A binder for this site had to fit bulky tryptophan rings while also accommodating the charged arginines and polar side chains around them, all on a mostly helical surface. The target was a Spherulation-specific family 4 protein from Micromonosporaceae, and the binder was a nanobody. All structures and binding outcomes here were computed predictions, and none was measured.

Target sequence: MTVLLPLYVHPAVAPAAWEPDRLRGTTVVVDGHDDPAYRRVTARLAAAGVPVLGYVDLARATRPLADVLDDVEGWTGHPVGGVFLDRAPTAPSAVGPVALAVRAARRGGLSEVVLNPGTPTDPLYRRLDVGICTFEGGWPDYQRWTGAGGELGDGHLVYSVPPAQLPAARRLMTWRGAGFGLVTDRGLPHPYGGLPSRLDTLTPAG

Starting nanobody: QVQLVESGGGLVQAGGSLRLSCAASGSTSSIEFAGWYRQAPGKQRELVAAILLEGITNYADSVKGRFTLSRDNAKNTVYLQMNSLKPEDTAVYYCNVFADRVYWGQGTQVTVSS

Computed backbone of the complex, before any changes:
Amino acid sequence: MTVLLPLYVHPAVAPAAWEPDRLRGTTVVVDGHDDPAYRRVTARLAAAGVPVLGYVDLARATRPLADVLDDVEGWTGHPVGGVFLDRAPTAPSAVGPVALAVRAARRGGLSEVVLNPGTPTDPLYRRLDVGICTFEGGWPDYQRWTGAGGELGDGHLVYSVPPAQLPAARRLMTWRGAGFGLVTDRGLPHPYGGLPSRLDTLTPAG
Amino acid sequence: QVQLVESGGGLVQAGGSLRLSCAASGSTSSIEFAGWYRQAPGKQRELVAAILLEGITNYADSVKGRFTLSRDNAKNTVYLQMNSLKPEDTAVYYCNVFADRVYWGQGTQVTVSS
């Protein structure tokens, strides 16, 4: 299981959060392909062997496809391994535009693709052979979630976890069969606005 | 290491009851999480019921009020009491636990005739 860390804090605001030694063992999602500060930290992370995914917002399929494809193209030539397609749609009618975005990323050498609908999708999205975040939400909701519509290997993003419960939240995520994800003690409105107080791998002990 | 032995499945008429058991043996590791999944032919496997942190229980909407998950720590065993069974409950039922790691049972068939 891989730690996937959306890090939505500008490097000028929190330079210490972007130190590669603090981010080892994670895959980092970075925004701002046209921002020199983000380009610099992306290059530093890649040089240190920290995998990076470029952020692209799908806006639940409300954006023109050409604008989505331009954002995907904007990551080509960066030292990123793929893209994180945020606010992904879930309906079968939107699978076509998403497939085109996935295809464009792969043709550009961005082979690692993760969709974040934050909830289960129509099964057609499984045919795209991408990572899918089928849960995104707070710790109380995660404990009530039955896993309906999820599959082994899916991604789970869990925020607002009390610090004392972070180890138990990681074990629960492992037991549910997540392939990648995050448990963080940061909460709303900006759960990804910095590092969690602990950043451990999600690999089970033993 | 932990080994799981499932029992209690079988054929039952609609409206009937079954009690599934999942006994963990071979290790003294405590079960932290336990649950039952089911898979009908041609369908995805789904969670039926789970016991989580501090005794928090989850039930699929389709079984709430009819199924009860429980555990006996002295016997290291997890039970699923299934009442008011319906034909749509027909599936292979799998025990799944977390102790030192994730363990799966071999599955037990439940068939509910109309």

Numbering is sequential along each chain and follows no antibody scheme. Below, residues numbered up to 114 are the binder's, and higher ones are the target's. Each candidate was built from and compared with the best design so far, called the parent.

The first candidate carried p.Asn58Gly in CDR2. Asn58 lay against target Arg144 and hydrogen-bonded to Arg176 and the Gln143 backbone. It scored below the parent and was dropped. Gly58 only grazed Thr146, so the lost side-chain contacts, perhaps with added backbone flexibility, were the likely cost.

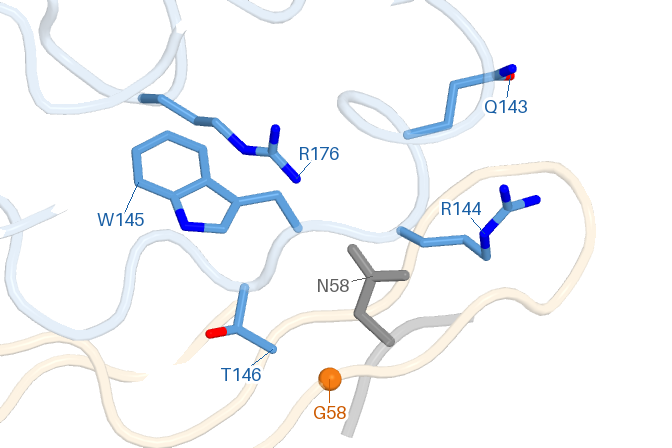
The p.Asn58Gly site, with the old side chain gray, the new residue orange, and target residues including Gln143, Arg144 and Arg176 blue. Each close-up shows one of several predicted models, with close polar atoms joined by dashes; only those that persist from model to model count as bonds in the text.

In CDR3, p.Phe98Glu replaced a ring that rested on target Arg171 and Trp175. This candidate scored far below the parent and could not be placed reliably on the target. Although glutamate can pair with arginine, it was probably a poor replacement for an aromatic surface beside tryptophan.

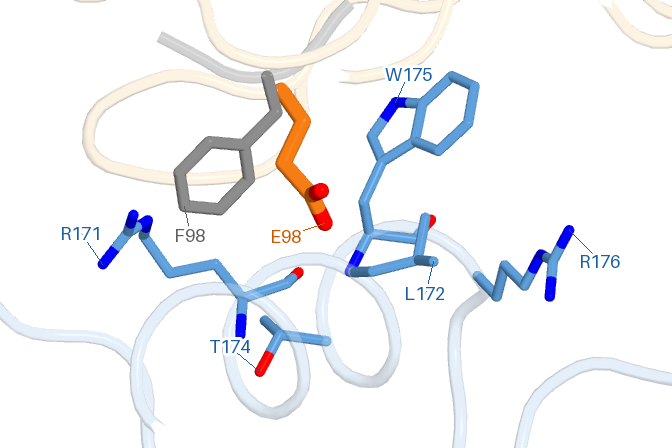
The p.Phe98Glu variant laid onto the parent's pose near target Arg171 and Trp175.

Also in CDR3, p.Asn96Gly removed an amide that touched target Trp175 and hydrogen-bonded to it. The result scored about level with the parent, which stayed. Gly96 hardly reached Trp175 and binder Leu52 lost Gln143, but binder Tyr37 gained contact with Trp175 and Gln44 settled against Glu151. Those gains may have offset the losses.

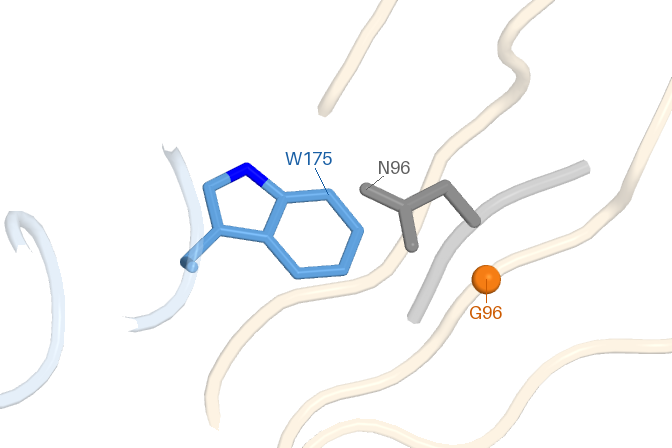
The p.Asn96Gly substitution beside target Trp175.

The next candidate paired p.Phe33Val with p.Asn58Thr. Phe33 in CDR1 spanned target Arg171, Leu172 and Trp175, while Asn58 engaged Gln143, Arg144 and Arg176. The pair scored far below the parent, leaving no dependable model of the complex. Valine may have been too small to cover that patch, though neither substitution was tested alone.

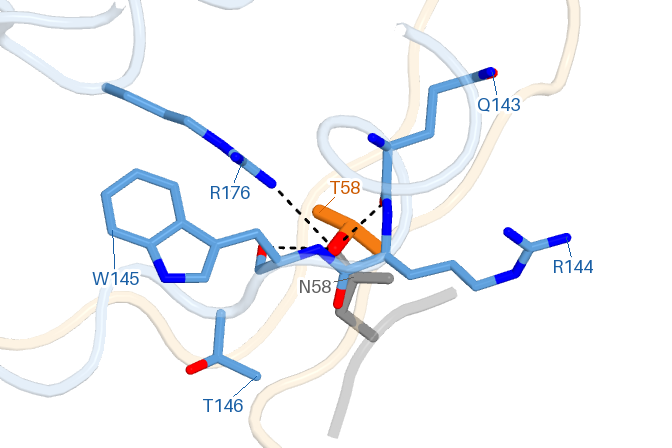
The p.Asn58Thr substitution near target Gln143, Arg144 and Arg176.

With p.Glu32Val and p.Val102Phe, two loops changed at once. Glu32 in CDR1 formed a salt bridge with target Arg171, and Val102 in CDR3 touched Thr174 and Trp175. This candidate scored far below the parent, and its placement was uncertain. Losing the charge pair or crowding the helix with a ring could each have been responsible.

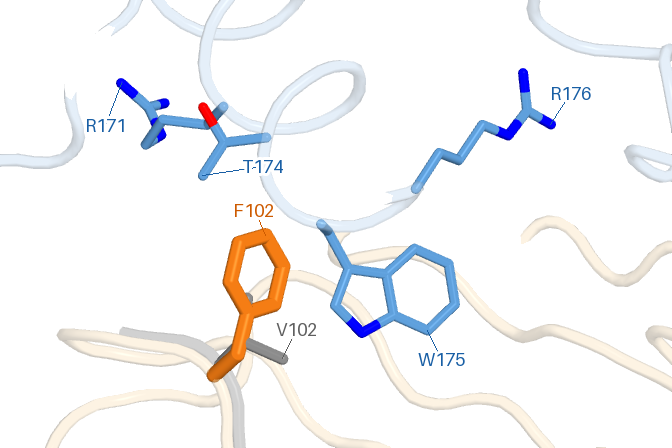
The p.Val102Phe substitution, overlaid on the parent's pose, by target Thr174 and Trp175.

Another pair, p.Asn58Ile and p.Val102Pro, replaced the asparagine bonded to target Gln143 and Arg176 and the valine against Thr174 and Trp175. It scored about the same as the parent and was not kept. Ile58 still lay against Arg144, and Pro102 against Thr174. Set beside the glycine result, this suggested that packing at position 58 mattered more than hydrogen bonding, although the second substitution blurred the comparison.

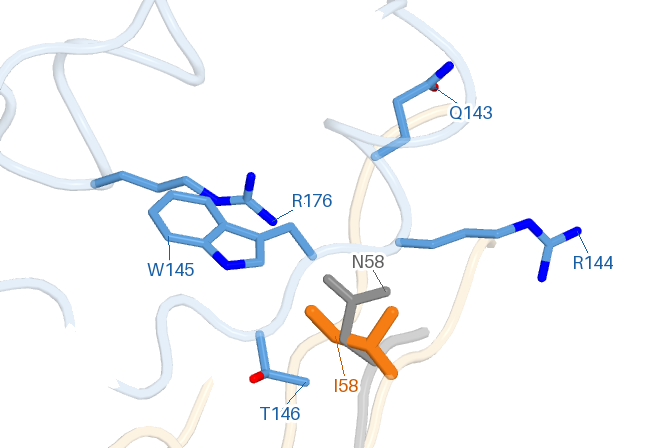
The p.Asn58Ile substitution with target Gln143, Arg144 and Arg176.

Then p.Asn96Phe put a ring in place of the amide bonded to target Trp175. It scored far below the parent, with no trustworthy binding geometry. Since glycine had been tolerated here, lack of room was the likely problem.

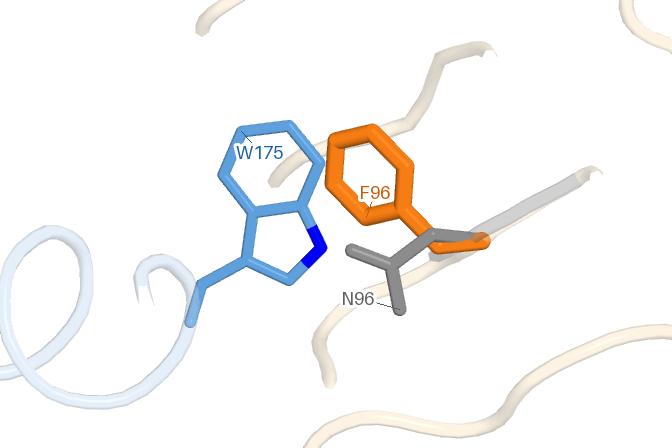
The p.Asn96Phe variant superimposed on the parent's pose beside target Trp175.

The substitutions p.Tyr59Phe and p.Asp100Gly came together. Tyr59 in CDR2 only brushed target Thr146, and Asp100 in CDR3 had no persistent target contact. This candidate scored above the parent and replaced it. Phe59 and Gly100 were just as peripheral, so the contacts did not explain the gain.

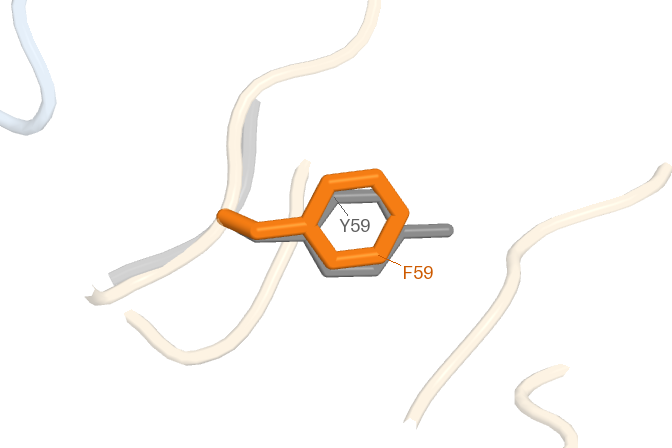
The p.Tyr59Phe substitution, with no target residue close enough to draw.

On that new parent, p.Leu52Gly removed a CDR2 side chain lying against target Gln143 and Trp175. The candidate scored roughly level and was set aside. Gly52 made no lasting contact, and binder Asn58 lost its hydrogen bond to Arg176. Apparently neither the leucine nor that bond was essential.

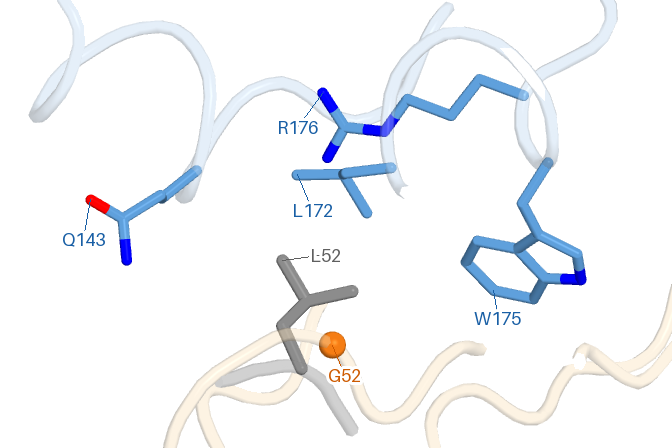
The p.Leu52Gly substitution among target Gln143, Leu172, Trp175 and Arg176.

Next, p.Asn96Ser shortened the residue that touched and hydrogen-bonded to target Trp175. It scored above the parent and was carried forward. Ser96 kept both interactions, while binder Leu52 gained contact with Leu172 and Phe98 with Thr174. The smaller polar group plausibly preserved the bond while letting its neighbors settle closer to the helix.

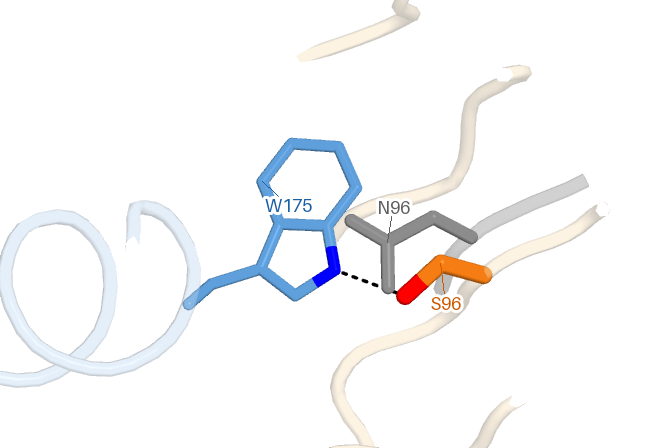
The p.Asn96Ser substitution next to target Trp175.

A candidate with p.Gly35Thr and p.Phe59Trp enlarged two residues that made only glancing contact, Gly35 in CDR1 with target Trp175 and Phe59 with Thr146. It scored far below the parent and had no reliable placement. Threonine may have taken space that Trp175 needed, but the new tryptophan could also have been to blame.

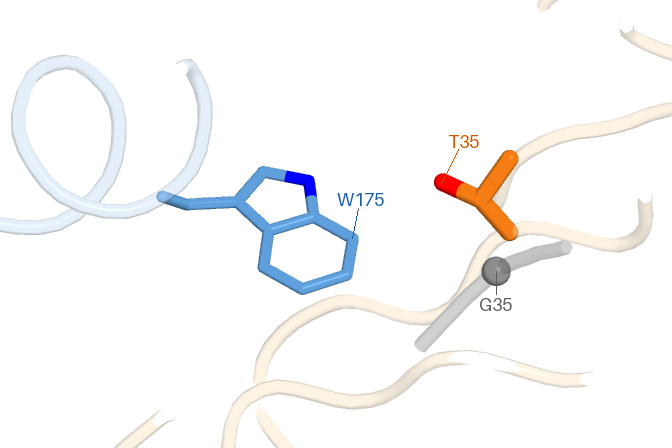
The p.Gly35Thr substitution near target Trp175.

In CDR3, p.Ser96Met and p.Val97Trp replaced the serine bonded to target Trp175 and a neighbor that scarcely reached that ring. Together they scored far below the parent, and the complex could not be modelled with confidence. Crowding at position 96 would fit the phenylalanine result, though the bulk at 97 was another possible cause.

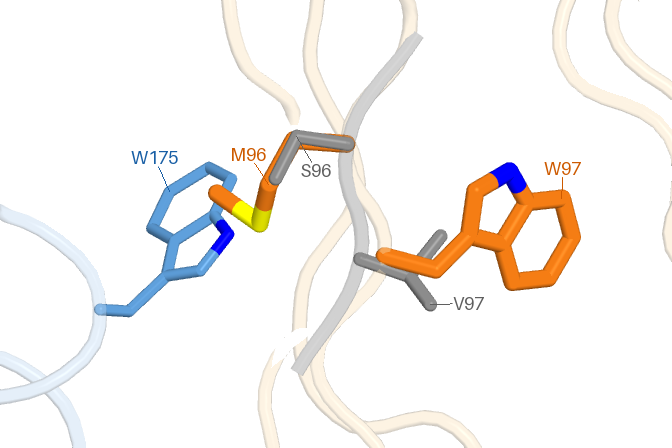
The p.Ser96Met and p.Val97Trp variant laid onto the parent's pose by target Trp175.

The reversion p.Phe59Tyr restored a hydroxyl to the ring that skimmed target Thr146. It scored on a par with the parent, so Phe59 stayed. Tyr59 made the same faint contact. This pointed to p.Asp100Gly as the likelier source of the earlier paired gain, perhaps through loop conformation or removal of a charge.

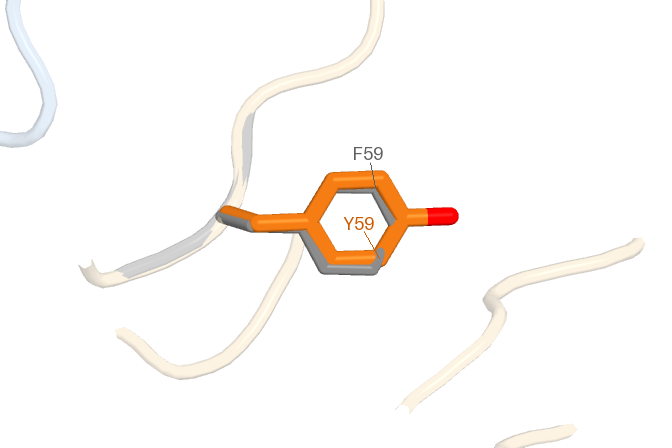
The p.Phe59Tyr substitution, with no target residue near enough to be shown.

The pair p.Ser96Gly and p.Val97Gln changed the serine that hydrogen-bonded to target Trp175 and the valine that grazed it. This candidate scored below the parent. Both new residues made only marginal contact with Trp175, binder Ala50 lost that ring, and Val102 lost Thr174. Removing the hydroxyl may have undone serine's advantage, although the glutamine's share was unknown.

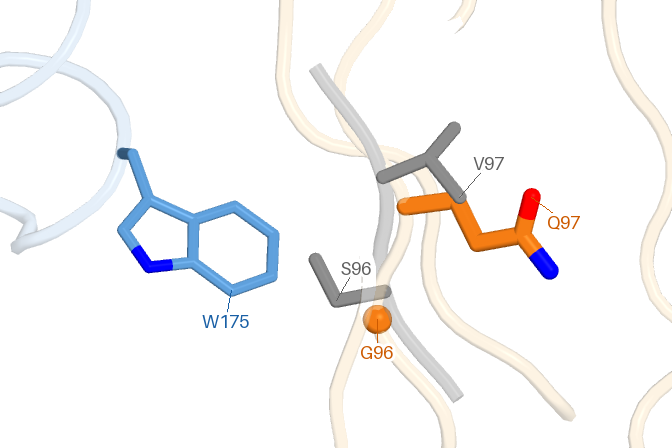
The p.Ser96Gly and p.Val97Gln substitutions beside target Trp175.

Then came p.Gly35Trp with p.Leu53His. Gly35 lay just within reach of target Trp175, and Leu53 in CDR2 rested on Trp139 and Ala168. The combination scored far below the parent, without a credible docked arrangement. As with threonine, crowding at position 35 was a reasonable suspicion, but the histidine's effect could not be separated.

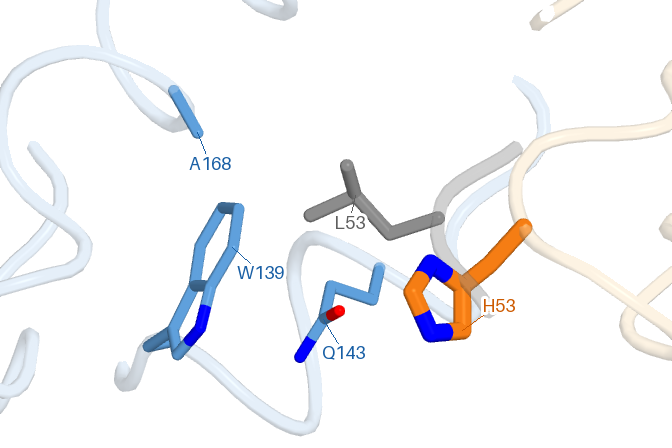
The p.Leu53His substitution, overlaid on the parent's pose, near target Trp139, Gln143 and Ala168.

Adjacent CDR2 leucines changed in p.Leu52Gly and p.Leu53Asn. In this parent, Leu52 touched target Leu172 and Trp175, and Leu53 touched Trp139 and Ala168. The candidate scored above the parent and took its place. Gly52 had no stable contact, while Asn53 stayed against Trp139 and added a hydrogen bond to Gln143. Because p.Leu52Gly alone had been neutral in an earlier parent, Asn53 probably supplied the gain, though glycine may have helped position it.

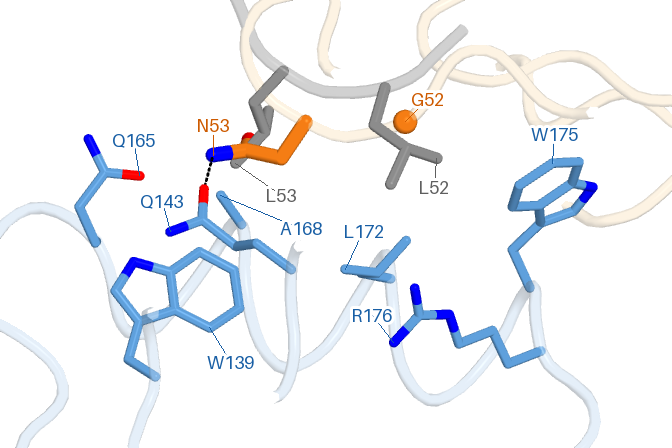
The p.Leu52Gly and p.Leu53Asn substitutions with target residues including Trp139, Gln143, Leu172 and Trp175.

Also in CDR2, p.Ala50Leu enlarged a methyl group that sat against target Trp175. It scored far below the parent. Leu50 still touched Trp175, but binder Gln44 lost its hydrogen bond to Glu151 and Ile56 lost contact with Gln143. The longer side chain probably pushed other parts of the interface apart.

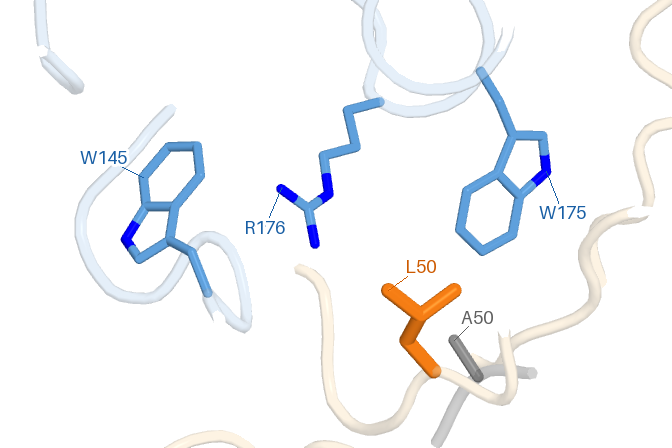
The p.Ala50Leu substitution near target Trp145, Trp175 and Arg176.

The best design overall carried p.Leu52Gly, p.Leu53Asn, p.Tyr59Phe, p.Asn96Ser and p.Asp100Gly. It scored far above the starting nanobody, and its interface was predicted with confidence.

Final nanobody: QVQLVESGGGLVQAGGSLRLSCAASGSTSSIEFAGWYRQAPGKQRELVAAIGNEGITNFADSVKGRFTLSRDNAKNTVYLQMNSLKPEDTAVYYCSVFAGRVYWGQGTQVTVSS

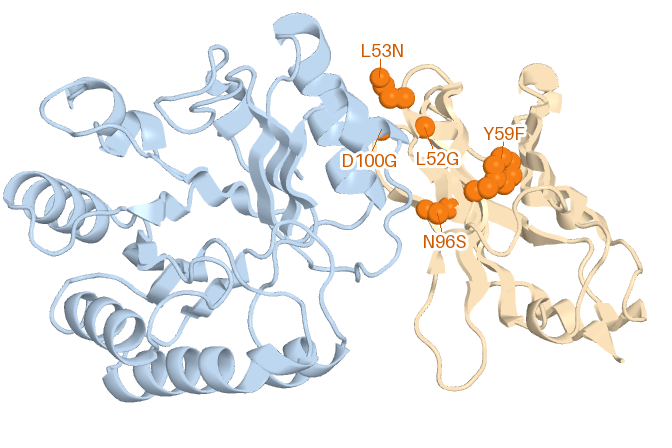
The whole final complex, with the target pale blue, the binder pale orange, and side chains that differ from the start as orange spheres.

The predictions favored a binder that surrounded target Trp175 while leaving it room. Binder Phe33 and Phe98 laid aromatic rings across both Trp175 and Arg171, Val102 added a compact hydrophobic contact, and acidic Glu32 paired with Arg171. Of these, only Phe98 was tested alone. Close to Trp175, small residues were preferred: alanine at 50, hydrogen-bonding serine at 96 and, less certainly, glycine at 35.

Around that core, the models favored polar Asn53 against target Trp139 and Gln143, alongside glycine at 52, and a side chain at 58 able to lie against Arg144. Ile56 on Gln143 and the framework contacts of Gln44 with Glu151 and Leu47 with Thr146 completed the interface, while glycine at 100 seemed to help indirectly. For predicted binding, the changes to avoid were added bulk at 50, 96 and probably 35, an acid in place of the ring at 98, and removal of the side chain at 58.